Student: The target is pimeloyl-[acyl-carrier protein] methyl ester esterase, and the starting binder is a nanobody.
Target sequence: MRLRVERQGQGADLVLLHGWGMNMGVWEGLPAEFAARVREHRIALPGHGGSPLGAGPATLASWTDACLAAAPARAVWAGWSLGGLIALAAALRAPERVAGLILITATPCFVRGADWPRAMPVGTLDQFQANLLADPSGTLERFLALQVRGSDGAVTTLRRLRSAIRRHPSPQPEALAQGLRLLRESDLRAELPRLACPSLWLFGARDTLVPAALGEAVQARLPSARVQVIEGAAHAPFLSHATPSAAAMGDFLTEVHA
Starting nanobody sequence, numbered straight along the chain: QVQLQESGGGLVQAGGSLRLSCAASGRTSNIGPMGWFRQAPGKEREFVTAISWSGSDTNYADSVKGRFTISRDNAKNTAYLQMNSLKPEDTAVYYCAGAQLRPSRDESRWSYWGQGTQVTVSS

Here is the predicted structure of the unmutated complex.
């Protein structure tokens, strides 16, 4: 399958992977001084933003391979939420392709377990899966609101997010179901120590979907991980708190390319 | 959880053929590459073959190259091992394995294992 990619800018290659139910529009608000440093490759995930959805059941490997086929030969990869899981998988799958990772409100395992107590309760994803079958558009709308809940500037951020995603085709219902299954079932914690590239893990201090406390849990398995928490932000720090988020990402890019 | 179930083992005469299947169930979104290992009596388990999720990357132990072919049907979450020109030294328990992202000849890199199926090649 050939994913849709929007490319812009000049500079070091940066792959950008959006979150569940979103599209390439979410990256339009990156600050100009950050955008001036990179050639962006804004990939639309399978069945999102006008990308085709492949035949057969999805796996984390299949979505990862689709993104790798759409990406340049070597780049820093930035991923938001589900896009972060896929970016992490790409770096583990094909380390020669990924020069560094920027993981925005992402975790190797999205659901709570006995050895992962700070993560989101599995019942939350179960509820989204059940509601998605009955009402795909309503479920997506509630998810948009949940992403900004508790953030400073939540109303403004939600309005920007809605406006940004309207520029591209709505996600296919089947792609939404597949993406939730990946979020519910994927667990890369055992692979995390094998990550070969530098990584920045960006969290919102008020994020209830991927709580910032997971940063310490990540560092326990990957001591080289750089964790930064954006005060006042929830699940979309690069939108609600674009300046400090872009500063953290820019500092990381400087270090990767030094 | 992921379950892998092998089938198709049995007794075959030297020079004959046999086809093994490995059906995956449960959290199959966690299975990318699939592969086969085998353990002969009194020997350590050894790599036989692996296939990527796309099917484009295959890898074979030297002892089976040209005789064994791995394939997969992702719609059925099933991998197949076609074994031709079988020899008595191919006698072993054959184990299906699955990994999340990357195949390996190193068995410690595989996350999911079947219970094994016996293949016996008589002379």
């Amino acid at each position: 399958m050939r994913l849709r990619v929007e490319r812009q800018g000049q500079g070091a290659d940066l792959v950008l992977l959006h979150g569940w139910g979103m599209n390439m529009g979410v990256w339009e608000g990156l600050p100009a001084e950050f955008a001036a440093r990179v050639r962006e490759h804004r990939i639309a995930l399978p069945g999102h933003g006008g990308s085709p959805l492949g035949a057969g059941p999805a796996t984390l490997a299949s979505w990862t391979d689709a993104c790798l086929a759409a990406a340049p030969a070597r780049a820093v990869w930035a991923g938001w939420s589900l896009g972060g899981l896929i970016a992490l998988a790409a770096a583990l799958r094909a380390p020669e392709r990924v020069a560094g990772l920027i993981l925005i409100t992402a975790t190797p395992c999205f659901v709570r377990g006995a050895d992962w107590p700070r993560a989101m309760p599995v019942g939350t994803l179960d509820q989204f899966q059940a509601n998605l079958l009955a009402d795909p558009s309503g479920t997506l709308e509630r998810f948009l609101a949940l992403q900004v809940r508790g953030s400073d500037g939540a109303v403004t951020t939600l309005r920007r997010l809605r406006s940004a995603i309207r520029r591209h085709p709505s996600p296919q219902p089947e792609a939404l179901a597949q993406g939730l299954r990946l979020l519910r079932e994927s667990d890369l914690r055992a692979e995390l120590p094998r990550l070969a590239c530098p990584s920045l893990w960006l969290f919102g201090a008020r994020d209830t979907l991927v709580p910032a406390a997971l940063g310490e849990a990540v560092q326990a398995r990957l001591p080289s991980a750089r964790v930064q928490v954006i005060e006042g932000a929830a699940h979309a720090p690069f939108l609600s708190h674009a300046t400090p988020s872009a500063a953290a990402m820019g500092d990381f890019l400087t270090e990767v390319h030094a | 959880q992921v379950q892998l179930q092998e089938s198709g083992g049995g007794l075959v005469q030297a020079g004959g053929s046999l086809r093994l299947s490995c059906a995956a169930s449960g959290r199959t979104s966690n299975i990318g590459p699939m592969g086969w290992f085998r353990q002969a009596p009194g020997k350590e388990r050894e790599f036989v073959t692996a296939i990527s999720w796309s099917g484009s990357d295959t890898n074979y132990a030297d002892s089976v190259k040209g005789r064994f072919t791995i394939s997969r049907d992702n719609a059925k979450n099933t991998a197949y091992l076609q074994m031709n020109s079988l020899k008595p030294e191919d006698t072993a328990v054959y184990y299906c394995a699955g990994a999340q992202l990357r195949p390996s000849r190193d068995e410690s890199r595989w996350s999911y294992w079947g219970q094994g199926t016996q293949v016996t090649v008589s002379s």
All the effects on binding discussed here come from a structure prediction model, not from laboratory measurements. The first candidate carries W53F, in CDR2, which swaps one aromatic side chain for a smaller one. How does it fare?

Tutor: W53F is predicted to impair binding severely, so the starting sequence remains the parent sequence. There, the binder's Trp53 lies against Thr59 and Ser62 of the target. With Phe53 the model finds no placement it trusts. Perhaps the smaller ring covers too little of that surface.

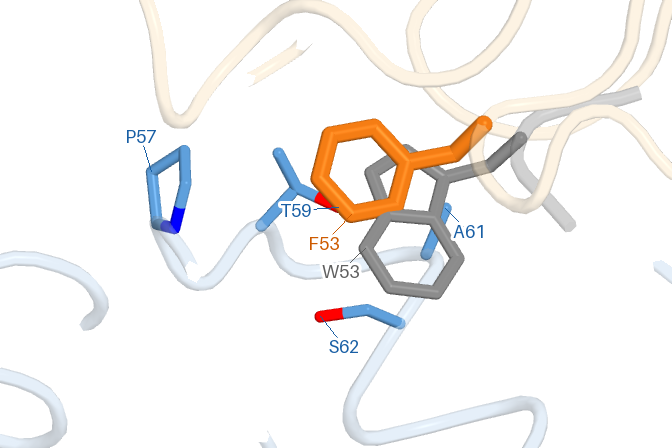
Close-up of W53F near target residues Pro57, Thr59, Ala61 and Ser62, with the old side chain in gray, the new one in orange and the target in blue. The close-ups each come from a single predicted structure, whose polar contacts are dashed; the text counts only contacts that most of the models share.

Student: The next candidate makes two edits together: N30R in CDR1, which adds a positive charge, and S56G in CDR2, which removes a small polar side chain. What happens?

Tutor: Together, N30R and S56G are predicted to improve binding, and both enter the parent sequence. Asn30 hydrogen-bonds to the backbone of target Glu185, and Arg30 does the same. Position 56 has no steady target contact before or after. Arg30's positive charge may suit the acidic Glu185, but the edits aren't tested apart, so neither can claim the gain.

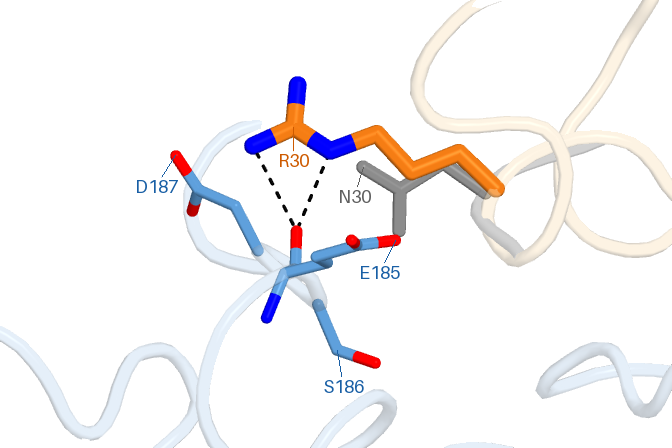
Close-up of N30R beside target residues Glu185, Ser186 and Asp187.

Student: In CDR3, R109K keeps the positive charge but changes the shape of the group carrying it. Does that matter?

Tutor: It seems to matter a great deal: R109K is predicted to impair binding by a wide margin, and the parent sequence keeps Arg109. That arginine packs against target Arg194 despite their like charges. Lys109 leaves the model without a reliable pose. One possible reason is that lysine lacks arginine's broad, flat end group, which can stack on another arginine.

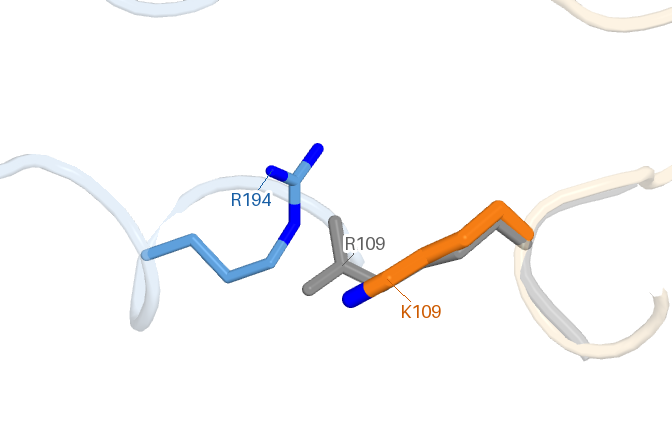
Close-up of R109K by target residue Arg194, with the variant laid onto the earlier design's pose.

Student: Q100K, also in CDR3, replaces a neutral amide with a positive charge. What does the model make of it?

Tutor: Q100K is expected to weaken binding greatly, so Gln100 stays. In the parent sequence, Gln100 hydrogen-bonds to the backbone of target Asp187. The candidate has no dependable pose in which to look for a replacement contact. Since acidic residues lie nearby on the target, charge alone would not forecast this loss, and the contacts leave it unexplained.

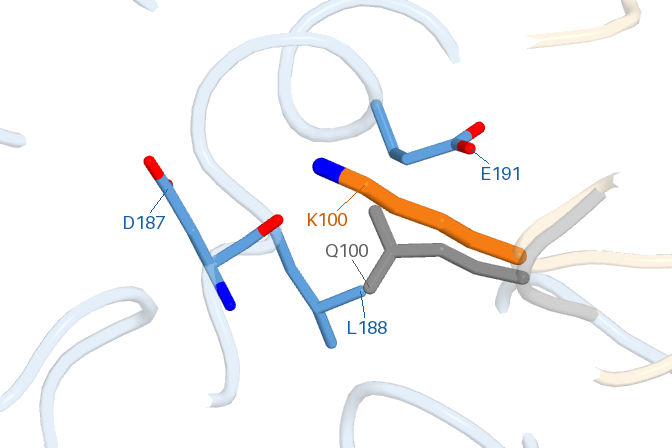
Close-up of Q100K near target residues Asp187, Leu188 and Glu191, with the variant laid onto the earlier design's pose.

Student: Back in CDR1, S29L exchanges a small polar side chain for a larger greasy one. Is that helpful?

Tutor: No, S29L is predicted to impair binding strongly, and it is not carried forward. Ser29 makes two links in the parent sequence: a backbone-to-backbone hydrogen bond with target Leu60 and a hydrogen bond to target Glu185. Leu29 yields no trustworthy pose. Its side chain cannot hydrogen-bond, which probably costs the link to Glu185.

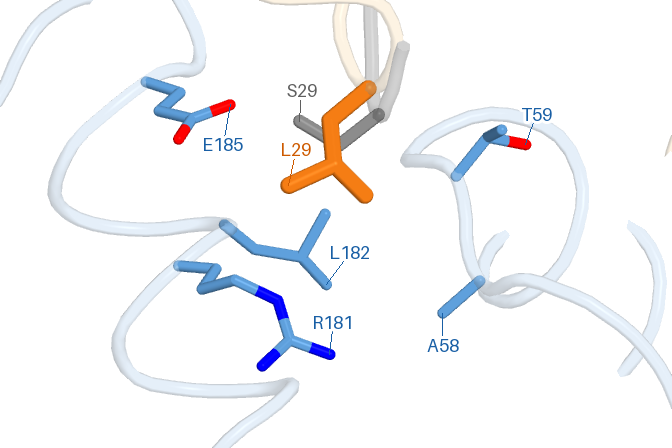
Close-up of S29L near target residues Ala58, Thr59, Arg181, Leu182 and Glu185.

Student: What about Q100N, which keeps the amide at position 100 but shortens the side chain?

Tutor: Q100N is predicted to improve binding, and Asn100 joins the parent sequence. Gln100's hydrogen bond to the Asp187 backbone gives way to one with target Glu191, which Asn100 also packs against. Binder Leu101, next door, gains contact with target Ala61. The shorter amide may simply fit better here while staying polar.

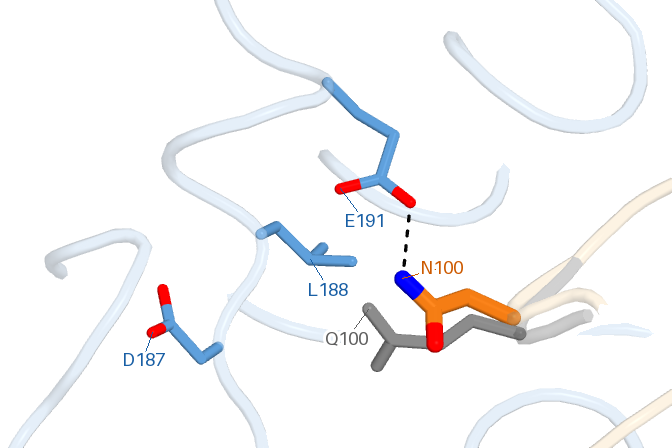
Close-up of Q100N near target residues Asp187, Leu188 and Glu191.

Student: Position 109 comes up again with R109N, which removes the charge and shortens the side chain. Which way does it go?

Tutor: Neither way: R109N is predicted to leave binding about the same, so the parent sequence retains Arg109. Arg109 packs on target Arg194, whereas Asn109 hydrogen-bonds to it, and Leu101 gains contact with target Leu188. A neutral polar group plausibly replaces the stacking with a hydrogen bond, without a like charge nearby.

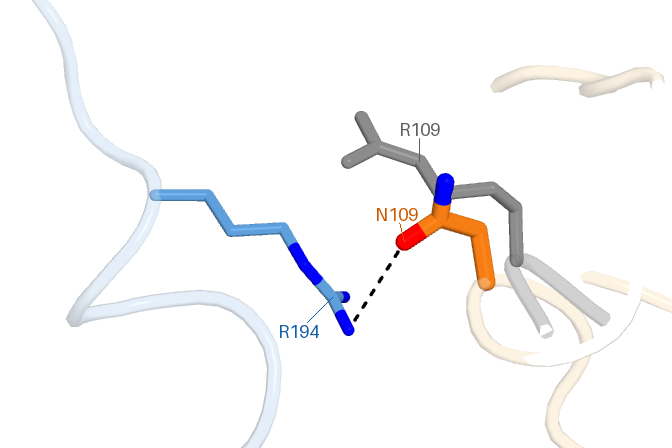
Close-up of R109N beside target residue Arg194.

Student: T28A in CDR1 removes a hydroxyl group and leaves a small side chain. How much does that change?

Tutor: A lot, by the model's reckoning: T28A is predicted to impair binding severely, and Thr28 stays. Thr28 hydrogen-bonds to target Arg181, while Ala28 only grazes target Thr59. Leu101 does gain contact with Leu188, but that does not rescue the candidate. Losing the hydroxyl, and with it the hydrogen bond, is the likeliest cause.

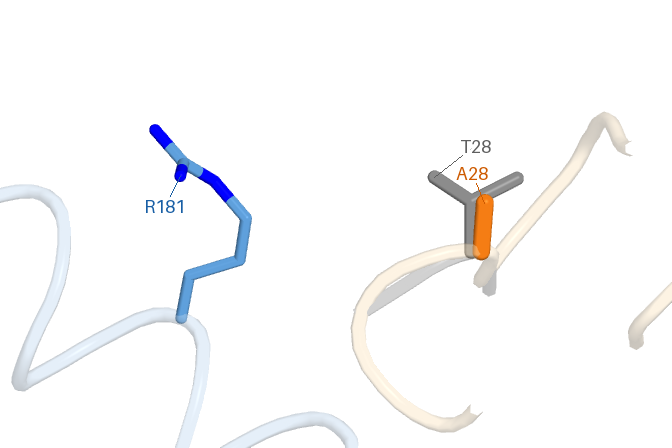
Close-up of T28A beside target residue Arg181.

Student: Then what if the same position becomes acidic, with T28E?

Tutor: T28E is also predicted to impair binding by a large margin, so the parent sequence is unchanged. Thr28's hydrogen bond to Arg181 is again at stake, and this time no pose is convincing. A negative charge might look like a good partner for Arg181, but target Glu185 is close too and could repel it.

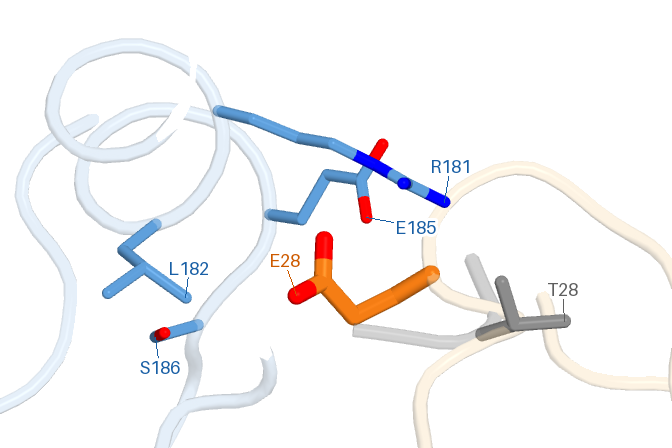
Close-up of T28E near target residues Arg181, Leu182, Glu185 and Ser186, with the variant laid onto the earlier design's pose.

Student: With asparagine now at position 100, N100R brings in a long, positively charged side chain. Does Glu191 welcome it?

Tutor: Apparently not: N100R is predicted to impair binding heavily, and Asn100 is kept. Asn100 both hydrogen-bonds to and packs on target Glu191. Opposite charges should attract, yet the model reaches no firm pose with Arg100. The side chain's length may be the problem, though the contacts cannot confirm it.

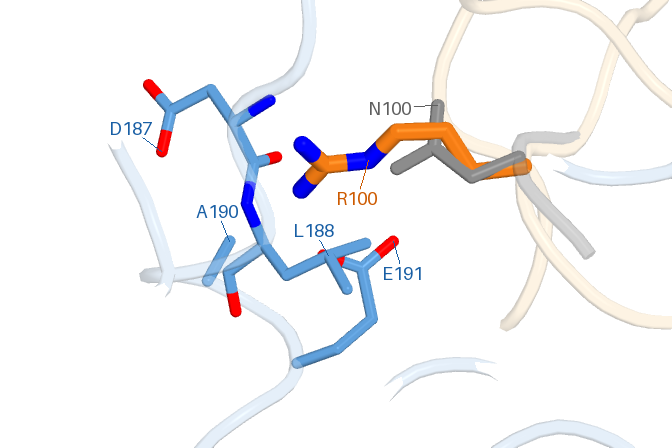
Close-up of N100R near target residues Asp187, Leu188, Ala190 and Glu191, with the variant laid onto the earlier design's pose.

Student: R27Y, in CDR1, replaces a positive charge with an aromatic ring bearing a hydroxyl. What is the result?

Tutor: R27Y is predicted to improve binding, so Tyr27 enters the parent sequence. Arg27 packs on target Glu185 but sits close to target Arg184, which has the same charge. Tyr27 keeps the packing and adds a hydrogen bond to Arg184. Replacing a like charge with a neutral group that can hydrogen-bond is a reasonable explanation.

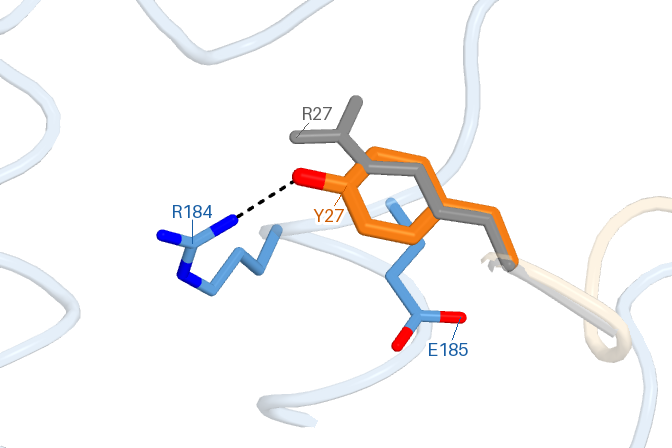
Close-up of R27Y beside target residues Arg184 and Glu185.

Student: I31Q, still in CDR1, turns a greasy side chain into a polar one. Is position 31 important?

Tutor: More than its contacts suggest. I31Q is predicted to impair binding strongly, and Ile31 remains. In the parent sequence Ile31 makes only slight contact with target Thr59, and Gln31 gives no pose worth reading. So small a contact does not account for so large a loss, and the cause stays open.

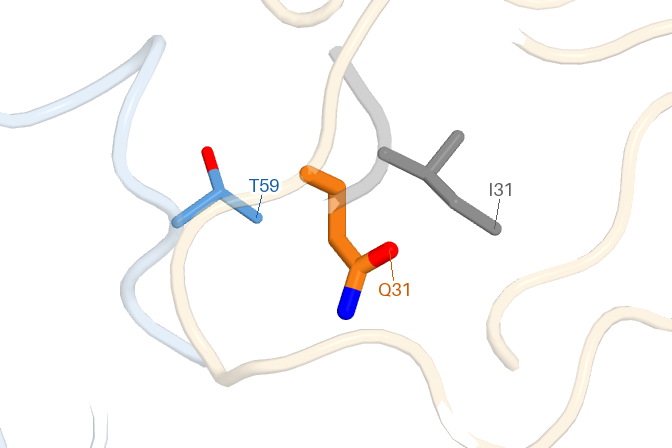
Close-up of I31Q by target residue Thr59, with the variant laid onto the earlier design's pose.

Student: Now for Leu101 in CDR3. What does L101T do, with its smaller and more polar side chain?

Tutor: L101T is predicted to impair binding drastically, so Leu101 stays. Leu101 packs against target Leu60, Ala61, Ala89, Leu92 and Arg93, and its backbone hydrogen-bonds to Arg93. With Thr101 the model no longer settles on a pose. A shorter, partly polar side chain probably fills this mostly greasy pocket poorly.

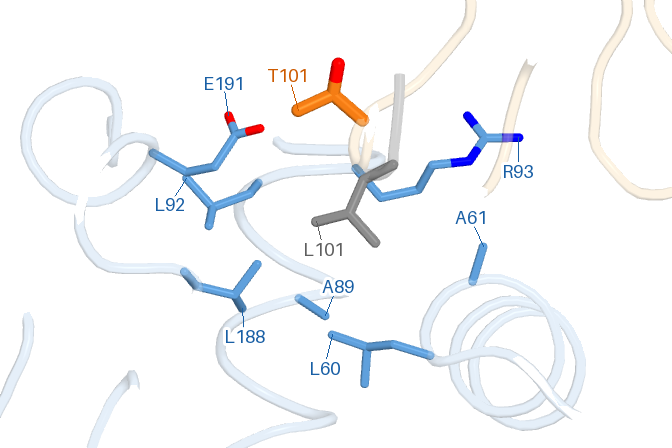
Close-up of L101T near target residues Leu60, Ala61, Ala89, Leu92, Arg93, Leu188 and Glu191, with the variant laid onto the earlier design's pose.

Student: And L101P, which stays nonpolar but is rigid?

Tutor: L101P is likewise predicted to impair binding by a wide margin and is not adopted. The same greasy packing and backbone hydrogen bond to Arg93 are at risk, and no reliable pose emerges. Proline's stiff ring probably cannot stand in for leucine's flexible side chain, even though both are nonpolar.

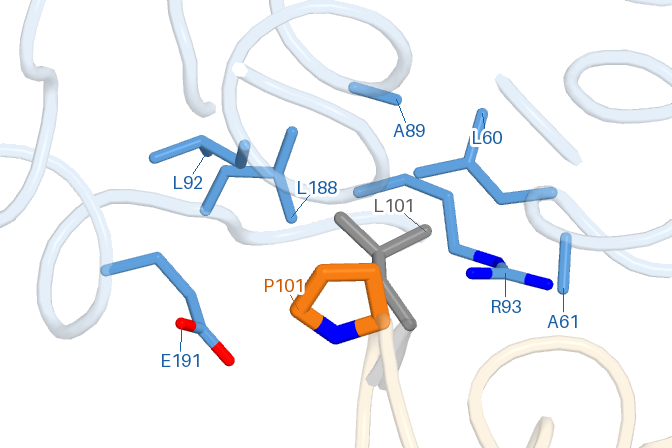
Close-up of L101P near target residues Leu60, Ala61, Ala89, Leu92, Arg93, Leu188 and Glu191, with the variant laid onto the earlier design's pose.

Student: L101M is a gentler edit, both greasy and flexible. Does position 101 accept it?

Tutor: It does not seem to: L101M is predicted to impair binding greatly, leaving Leu101 in place. Yet Met101 still packs on target Leu60, Ala61, Ala89 and Arg93, and keeps the backbone hydrogen bond to Arg93. Only the contact with Leu92 disappears. Leucine's branched shape may fit better, but the listed contacts hardly explain a drop this large.

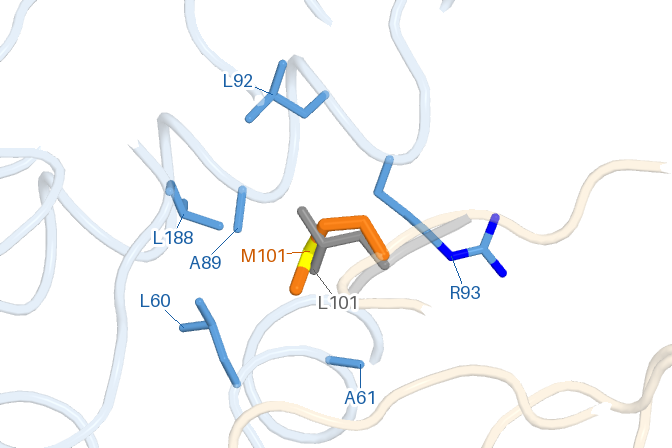
Close-up of L101M near target residues Leu60, Ala61, Ala89, Leu92, Arg93 and Leu188.

Student: Returning to CDR1, T28G strips position 28 of its side chain altogether. What follows?

Tutor: T28G is predicted to impair binding severely, and Thr28 is retained. In the current parent sequence, Thr28 touches target Thr59, Arg181 and Glu185 only lightly. Gly28 leaves the model unsure of the pose. Glycine offers no side chain for those contacts and makes the loop more flexible, either of which could contribute.

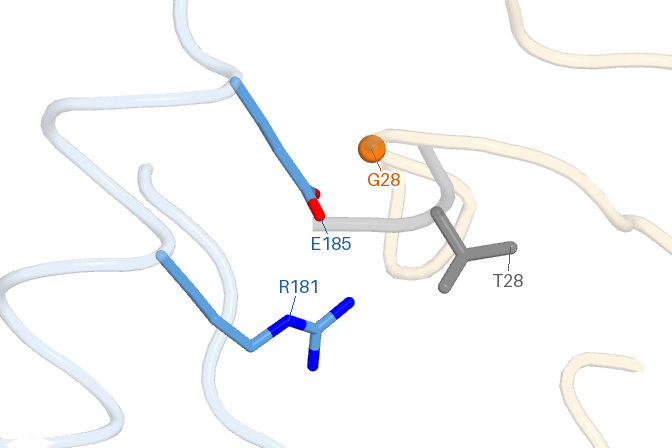
Close-up of T28G near target residues Arg181 and Glu185, with the variant laid onto the earlier design's pose.

Student: R102Y, in CDR3, swaps a positive charge for an aromatic ring, as R27Y does in CDR1. Does it act the same way?

Tutor: No, R102Y is predicted to impair binding by a large margin, so Arg102 stays. Arg102 packs on target Pro95. Tyr102 instead packs on target Leu60, Ala61 and Leu188, while neighbouring Leu101 loses its packing on Arg93. The new ring may be disturbing Leu101's place, so more contacts at one position need not mean a better interface.

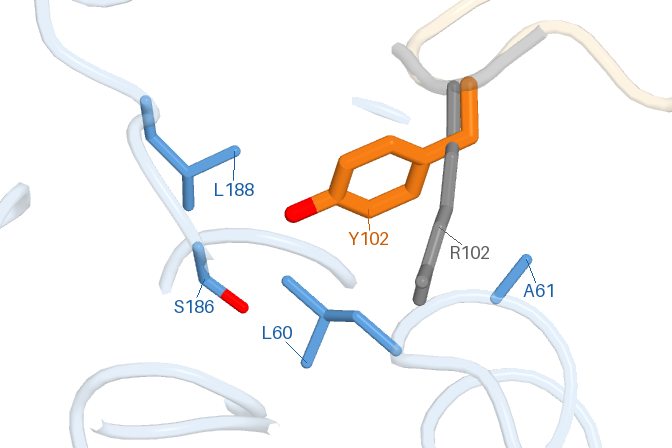
Close-up of R102Y near target residues Leu60, Ala61, Ser186 and Leu188, with the old binder laid onto the new pose.

Student: So which sequence comes out best overall?

Tutor: The parent sequence as it now stands, with R27Y, N30R, S56G and Q100N. Its binding is predicted to be far better than the starting sequence's, in a confidently modelled pose.
Final nanobody sequence: QVQLQESGGGLVQAGGSLRLSCAASGYTSRIGPMGWFRQAPGKEREFVTAISWSGGDTNYADSVKGRFTISRDNAKNTAYLQMNSLKPEDTAVYYCAGANLRPSRDESRWSYWGQGTQVTVSS

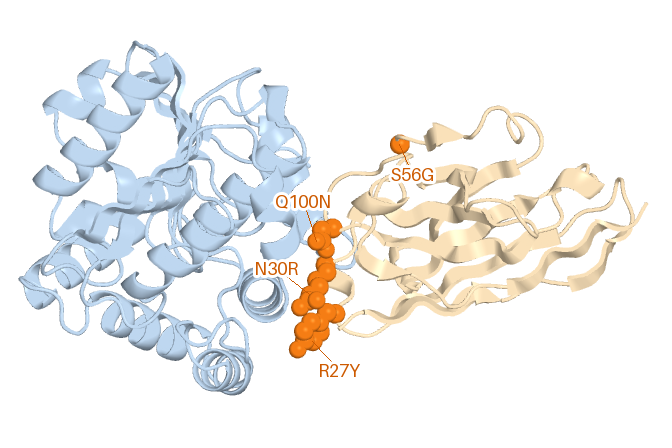
The whole final complex, with the target in pale blue, the binder in pale orange and the side chains that differ from the start as orange spheres.

Student: What, then, does this target want from a binder?

Tutor: The predictions favor a greasy anchor at the centre, with well-matched polar contacts around it. Leu101 is that anchor, set among target Leu60, Ala61, Ala89, Leu92 and Arg93; threonine, proline and even methionine all fare much worse. Trp53 supplies a broad aromatic surface over Thr59 and Ser62, and phenylalanine is a poor substitute.

In CDR1, the model favors small hydroxyl side chains at Thr28 and Ser29, near Arg181 and Glu185. Tyr27 suits Arg184 and Glu185 better than arginine does. Arg30 is a sensible choice by Glu185, but its benefit is never separated from that of S56G. Ile31 is best left alone, for reasons the contacts don't show.

In CDR3, position 100 favors a short, neutral amide facing Glu191, and both lysine and arginine do badly there. Position 109, by Arg194, takes arginine or asparagine about equally well, but not lysine. Arg102 is better kept against Pro95 than replaced by tyrosine.

What to avoid, then, is trimming or reshaping the Leu101 anchor, losing the hydroxyl at position 28 or 29, and adding positive charge at position 100 merely because acidic residues are near.